The target was a MaoC family dehydratase from a Gammaproteobacteria bacterium.

Target sequence: MTVPAIGFDDLPALQAAVSAEFGPWGPPFRVTQELISAFGRMTRDEFWLHMDPERARRDSPIGTTIAHGFLVLALTPALAMGSPLEVTGYRTVFNAGLDRVRFVRPVPVDSEIIGRIRLAEVSTGSRGTRIRFEVQVRVVGTAGPALVYELLVAYE

Starting binder sequence: GVSLEELKKLDKEEFIKFQQEFLEYLQEQLEEYEEKMREGTITEEEEEAYYTLEEYHDALQFAYLIGDRERFIELLEEYLESN

Here is the predicted structure of the unmutated complex.
């Protein structure tokens, strides 16, 4: 199964690929306590809900620790999301920013998360093309996403 | 559906189940607005309602996650009064 390859400067073709429909969910990724604890120590975000399994069991209705929202965001490159297109012909590409980041549902420890992406908007900047993607991350077995955000990618 | 007085009488397990169901209901409402945003059909009034709902959902969810029943009830009361 191949996706369309569209030149970064072929604005009509890129615009035609804008869609409310997402690509397929990627394969699952397990979020372990080891990973959560390492992230909390590294970022110095050591709130008990992430870092203290005994207290989370006692005091949280979830009954377990949960991943930091920022950890889930940082893990999205690991989710191997199937892009709806291949953008070609650029000299450079880089992540220009994020918009509308929403931490919607918790990600309990040892959950598996999956991600999907759609092409939401195409625009021109002063130096080339900007593509806005919407990304969703879901815990397997839940009703909807745990994380939603927009990724701004610059192609020059 | 459940009155605030009835909610205050629920045991811990029953209250947690209510919280989960209510938060999921709010999330479903937020997702409906987000679909309109993706389709380009959201009105200005709907967008304003979305951001207000978002704020209540976020506060209610945090109170739920840390087990703060009193704060959850307080926020719920505010939400229901403002609709």
């Amino acid at each position: 199964m191949t996706v369309p390859a569209i030149g970064f400067d072929d604005l009509p073709a890129l615009q035609a690929a804008v869609s409310a429909e997402f690509g397929p969910w990627g394969p699952p990724f397990r979020v372990t306590q080891e990973l959560i604890s390492a992230f909390g120590r590294m970022t110095r975000d050591e709130f008990w809900l992430h870092m203290d399994p005994e207290r989370a069991r006692r005091d949280s209705p979830i009954g377990t620790t949960i991943a930091h929202g920022f950890l889930v965001l940082a893990l999205t490159p690991a989710l191997a999301m199937g892009s709806p297109l291949e953008v070609t012909g650029y000299r450079t590409v880089f992540n220009a920013g994020l918009d509308r980041v929403r931490f919607v549902r918790p990600v309990p420890v040892d959950s598996e998360i999956i991600g999907r992406i759609r092409l939401a908007e195409v625009s021109t900047g002063s130096r080339g093309t900007r593509i806005r993607f919407e990304v969703q991350v879901r815990v397997v077995g839940t009703a909807g996403p745990a994380l939603v955000y927009e990724l701004l990618v610059a192609y020059e | 559906g459940v009155s605030l007085e009835e909610l205050k009488k629920l045991d811990k397990e029953e209250f947690i189940k209510f919280q989960q169901e209510f938060l999921e209901y709010l999330q479903e409402q937020l997702e409906e607005y987000e679909e309109k945003m993706r389709e380009g059909t959201i009105t200005e009034e709907e967008e304003e309602a979305y951001y207000t709902l978002e704020e209540y959902h976020d506060a209610l969810q945090f109170a739920y996650l840390i087990g703060d029943r009193e704060r959850f009830i307080e926020l719920l009361e505010e939400y229901l009064e403002s609709n």

Every structure and binding outcome here is a computed prediction, with no measurement behind it.

The first design changed the binder by R38T and Y64F. R38 had rested on target F22 and R118 and paired with E134, while Y64 lay against target P61. Computed binding went up, and this became the working design. T38 only grazed target R118, and F64 reached target I62 as well as P61. Relieving repulsion between the arginines may have helped, as may the wider nonpolar contact.

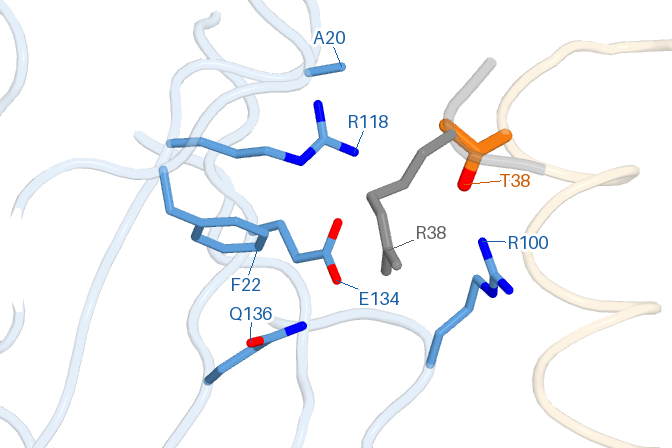
R38T near target F22, R118 and E134, with the old side chain gray, the new one orange and target residues blue. The close-ups each come from a single predicted structure, whose polar contacts are dashed; the text goes by what most predictions agree on, which may be fewer bonds.

Next came L30E and E34S in binder helix 2, where L30 had brushed target R102 and E34 had formed a salt bridge with it. The pair was predicted to be harmless but brought no gain, and was not kept. E30 took over the bridge, while S34 hardly reached target R100. One acid probably just stood in for another.

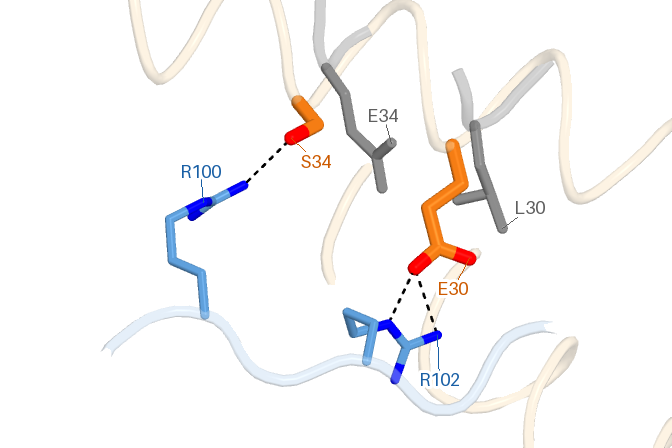
L30E and E34S beside target R100 and R102.

M37D, Y50Q and I66R were tried together. M37 had packed against target R100, Y50 had skimmed target R102, and binder I66 had sat on target F47 and W48. This design was predicted to bind more weakly and was dropped. D37 had no lasting contact, Q50 grazed target R100, and R66 stayed on the aromatic pair. Lost packing at 37 or a charge on that nonpolar patch could have been the cost.

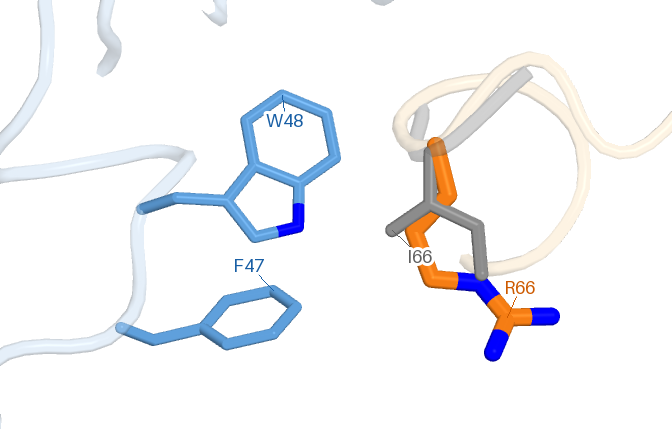
Binder I66R with target F47 and W48.

In binder helix 3, E54Y replaced a salt bridge partner of target R102, and D58R replaced a residue with no stable contact. The substitutions were computed to be favorable and entered the working design. Y54 lay along target R102 and hydrogen bonded to the backbone of target F103, against which R58 also packed. Tyrosine offers both a flat face for arginine and a hydroxyl for the backbone, which may have outweighed the lost bridge, although its effect was not isolated.

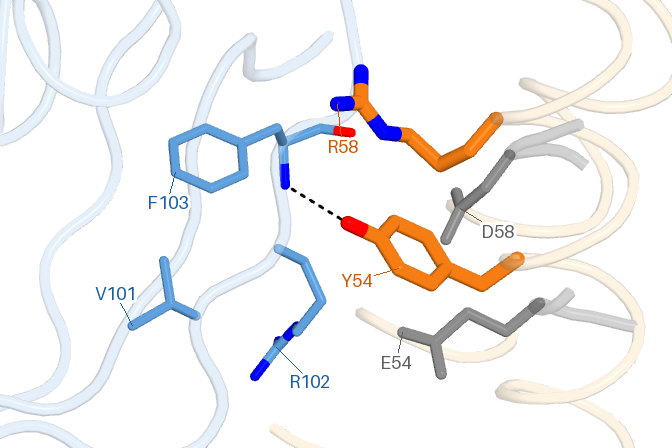
E54Y and D58R near target V101, R102 and F103.

Q27M and E47Q followed. Q27 had leaned on target R105, and E47 had paired with target R100. Computed binding stayed about level, and neither was retained. M27 made the same contact as glutamine, while Q47 gave up the salt bridge, suggesting that this bridge mattered little here or was offset by a new hydrogen bond from binder H57 to the target V104 backbone.

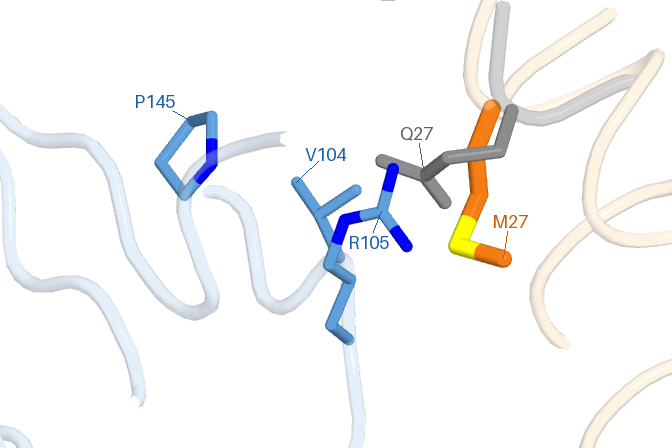
Q27M near target V104, R105 and P145.

Another design combined E34I, L65M and I66V. E34 had lightly touched target R102, V104 and V148. L65 had nestled among target L49, I62 and P106, and binder I66 against target F47 and W48. The set was predicted to be neutral, leaving the working design unchanged. I34 packed against target V104 and V148, M65 added the target's own I66, and V66 held the aromatic pair. Both swaps in helix 3 preserved nonpolar character, which probably made them tolerable.

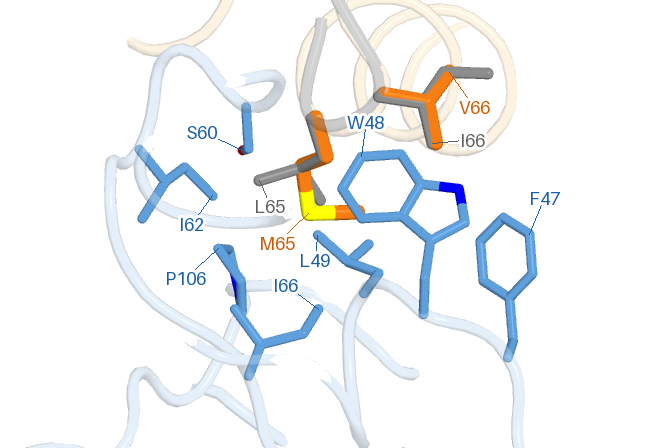
Binder L65M and I66V among target F47, W48, L49, I62 and P106.

E24Y and I66F put rings where E24 had bridged to target R105 and binder I66 had met target F47 and W48. Computed binding went down sharply, and both were discarded. Y24 found no steady partner. F66 added target L49, but binder F62 came off target F47, so the larger ring may have crowded its neighbor. The lost salt bridge may also have contributed.

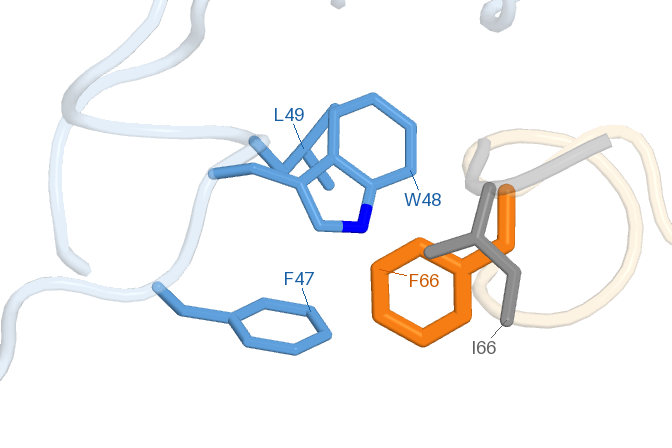
Binder I66F with target F47, W48 and L49.

Q27Y and Y50D altered residues that had packed against target R105 and R102, respectively. Expected affinity hardly moved, so the working design stood. Y27 spanned target V104 and R105, and D50 formed salt bridges with target R100 and R102. Binder E47 meanwhile lost its bridge to target R100, and some packing disappeared elsewhere, so gains and losses plausibly canceled.

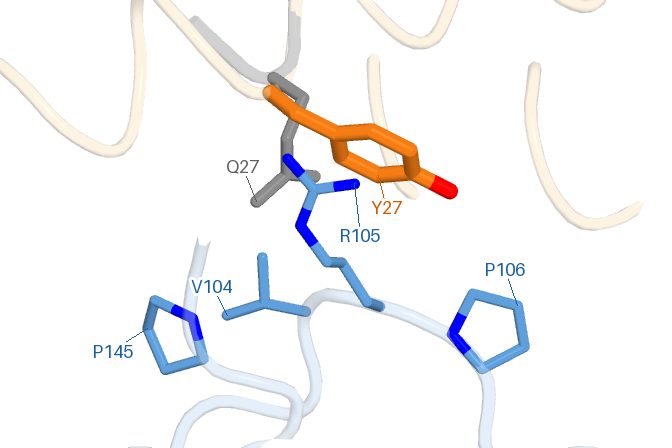
Q27Y near target V104, R105 and P106.

The next design carried E24W, E34R and F62R. E24 had paired with target R105, E34 had grazed target R102, V104 and V148, and F62 had rested on target F47. The combination was predicted to be harmful and was set aside. W24 made no stable contact, R34 lay on target V148, and R62 scarcely met target F47. Losing aromatic packing and removing acids near a basic surface were both likely liabilities.

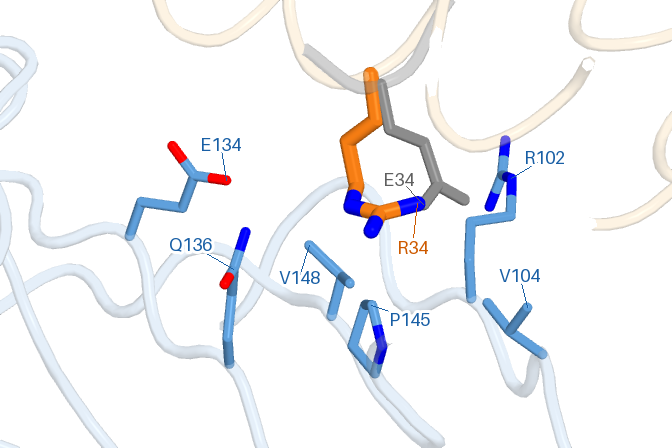
E34R among target R102, V104, E134 and V148.

Q27Y returned alongside E31D and M37R. Q27 had packed against target R105, E31 had bridged to it, and M37 now only brushed target R100, R102 and R118. This design was predicted to bind far more tightly and became the working design. Y27 covered target V104 and R105, D31 kept the bridge, and R37 packed against target R100 and R102 despite their like charge. Arginines can stack when nearby acids offset the repulsion, as binder E34 and E47 might have done. No single substitution could be credited, and Q27Y had earlier been part of a neutral pair.

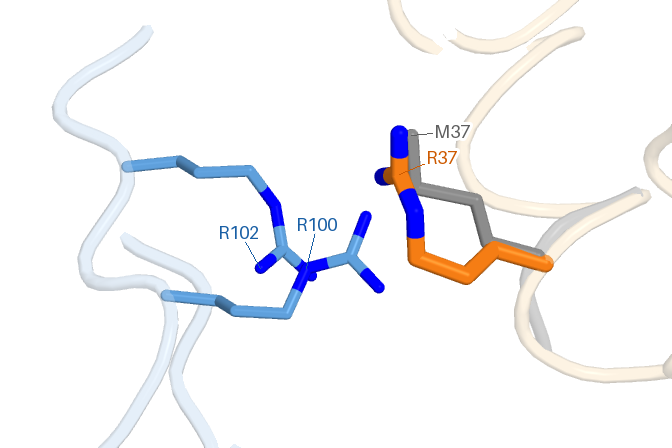
M37R beside target R100 and R102.

Y54W and I66L were then tested. Y54 had engaged target R102 and the F103 backbone, and binder I66 had touched target F47 and W48. The pair was computed to be unfavorable and was not adopted. Both new residues kept those partners, so the contacts did not readily explain the result. Exact side-chain shape may have mattered.

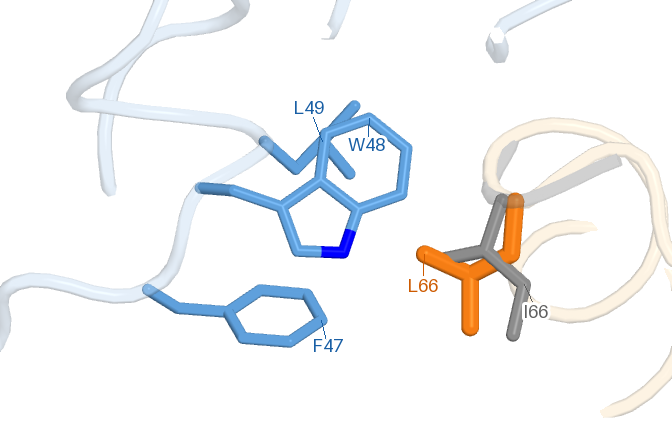
Binder I66L near target F47, W48 and L49.

E24L, Y27H and E47Q came together. E24 by now had no steady contact, Y27 lay across target V104 and R105, and E47 paired with target R100. Computed binding went down, and the working design stayed. L24 and Q47 held no partner, while H27 kept only target R105. Since E47Q had appeared in a neutral design, reduced coverage of target V104 was a plausible cause, especially as binder H57 also lost its hydrogen bond there.

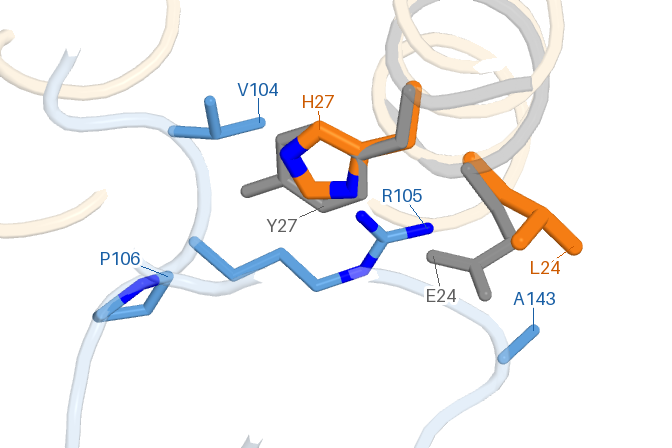
Y27H and E24L near target V104, R105 and P106.

Y54L and L65F changed the tyrosine on target R102 and F103 and the leucine among target L49, I62 and P106. They were expected to reduce affinity greatly and were rejected. L54 merely grazed target F103, lacking both a ring to cover the arginine and a hydroxyl for the backbone. F65 kept leucine's contacts and added target I66. The losses at 54 offered the clearer explanation, though bulk at 65 may have disturbed neighboring packing.

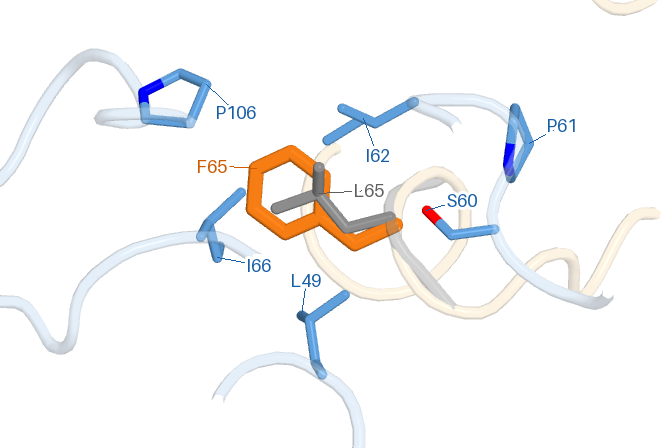
L65F among target L49, S60, I62, I66 and P106.

R37F and Q61F replaced the arginine lying on target R100 and R102 and the glutamine hydrogen bonded to the target V104 backbone. Much weaker binding was predicted, and neither was carried forward. F37 retained only target R100, and F61 packed against target P106. A phenyl ring cannot replace an amide's hydrogen bond, and binder H57 lost its bond too, probably leaving that stretch of target backbone poorly satisfied.

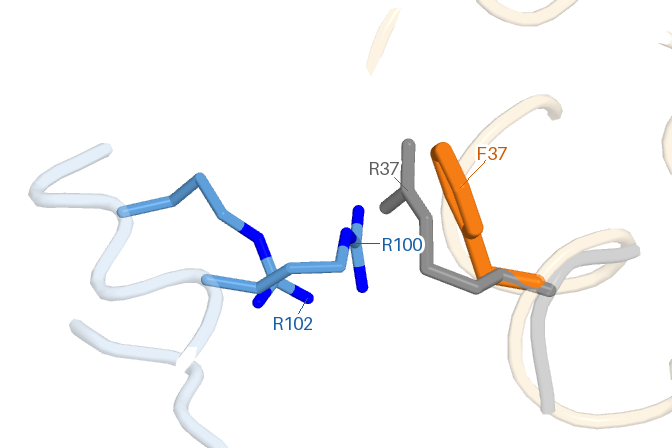
R37F beside target R100 and R102.

E24F was paired with E34Y. E24 had lacked a stable partner, whereas E34 had bridged to target R102 and touched V148, close to E134. The design was computed to be strongly unfavorable and was dropped. The binder shifted, placing F24 on target V104 and R105 and Y34 on target R100 and E150. Binder Y27 and D31 both left target R105, suggesting that the new rings were accommodated at the expense of established contacts.

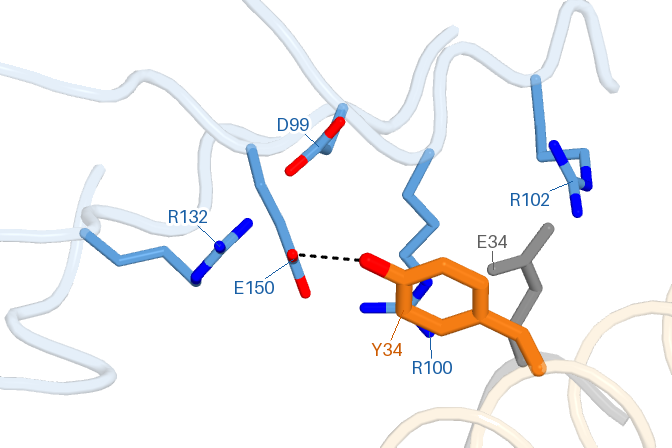
E34Y near target R100, R102 and E150, with the old binder overlaid on the new pose.

I16L, E34D and Q61W followed. I16 had touched target P61, E34 target R102 and V148, and Q61 the target V104 backbone. Computed binding fell steeply, so none was kept. L16 preserved its contact, D34 kept the salt bridge without the packing, and W61 rested on target P106. Again an aromatic residue at binder position 61 coincided with lost hydrogen bonds to target V104, a likely cause, though the shorter acid may have added to it.

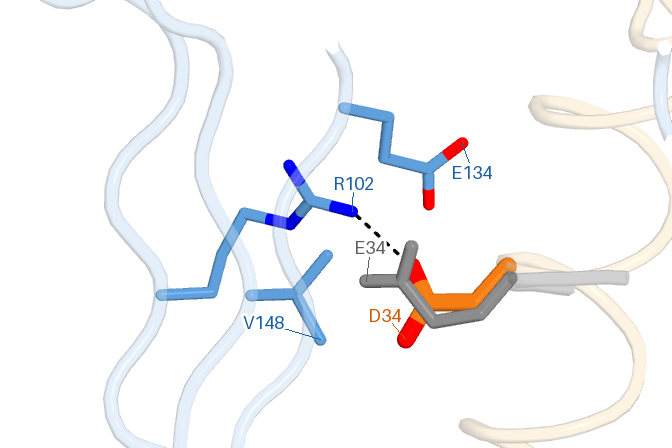
E34D near target R102, E134 and V148.

R37M and F64P altered residues that had lain against target R100 and R102 and against target P61 and I62, respectively. The pair was predicted to be very harmful and was discarded. M37 only skimmed the arginines, and P64 kept just target P61. Proline lacks the backbone NH that a helix uses, and distortion of helix 3 could explain why binder Q61, F62 and L65 all lost interactions.

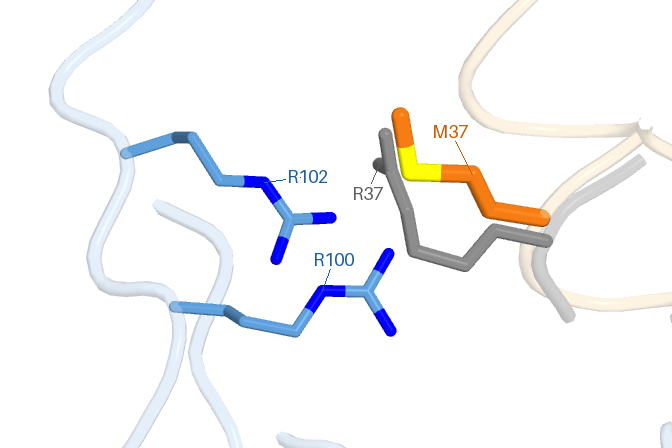
R37M beside target R100 and R102.

D31W, R37V and L65F were combined. D31 had paired with target R105, R37 had rested on target R100 and R102, and L65 had sat among target L49, I62 and P106. The set was expected to reduce affinity and was not retained. W31 found target Q136 and P145, V37 made only glancing contacts, and F65 again added target I66. The new packing apparently did not repay what D31 and R37 had supplied.

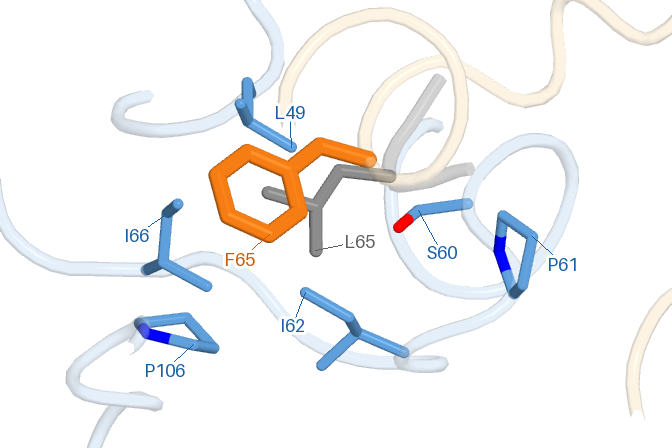
L65F with target L49, I62, I66 and P106.

D31E, E34R and Y54M changed the acids bridging to target R105 and R102 and the tyrosine on target R102 and F103. The design was predicted to bind far more weakly and was set aside. E31 had no steady contact, R34 paired with target E134, and M54 stayed on target R102 without the backbone hydrogen bond. Glutamate at 31 had formed its bridge in earlier designs, so the combined loss of polar contacts seemed a better explanation than its length alone.

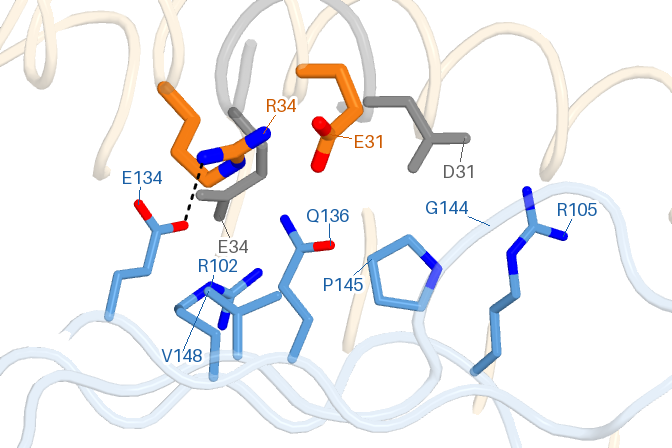
E34R and D31E near target R102, R105 and E134.

The best design overall was the working design carrying Q27Y, E31D, M37R, R38T, E54Y, D58R and Y64F. It was predicted to bind far more tightly than the starting binder, with a confidently modeled interface.

Final binder sequence: GVSLEELKKLDKEEFIKFQQEFLEYLYEQLDEYEEKRTEGTITEEEEEAYYTLYEYHRALQFAFLIGDRERFIELLEEYLESN

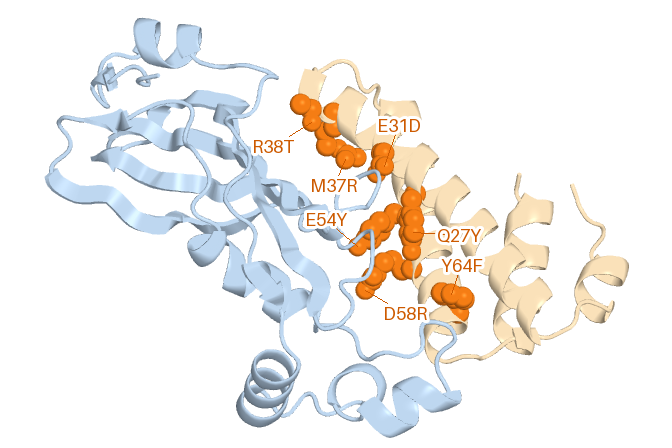
The final complex, with the target pale blue, the binder pale orange and side chains that differ from the start as orange spheres.

Along the target's basic stretch, the predictions favored a mix of acids and broad packing surfaces. Binder D31, E34 and E47 paired with target R105, R102 and R100, respectively, while binder Y27, R37, Y50 and Y54 lay against those arginines. Hydrogen bonds to the target backbone appeared especially valuable, from binder Y54 to target F103 and from binder H57 and Q61 to target V104. A small, neutral threonine at binder position 38 seemed to suit the space near target R118.

On the nonpolar patch, the predictions favored binder F62 on target F47, binder F64 on target P61 and I62, leucine or methionine at binder position 65, and a beta-branched isoleucine or valine at 66. They disfavored designs that replaced binder Y54, put aromatic residues at 61, 65 or 66, placed arginine at 34, 62 or 66, made 24 hydrophobic, or introduced proline into helix 3. Because substitutions always came in groups, each of these preferences remained an inference.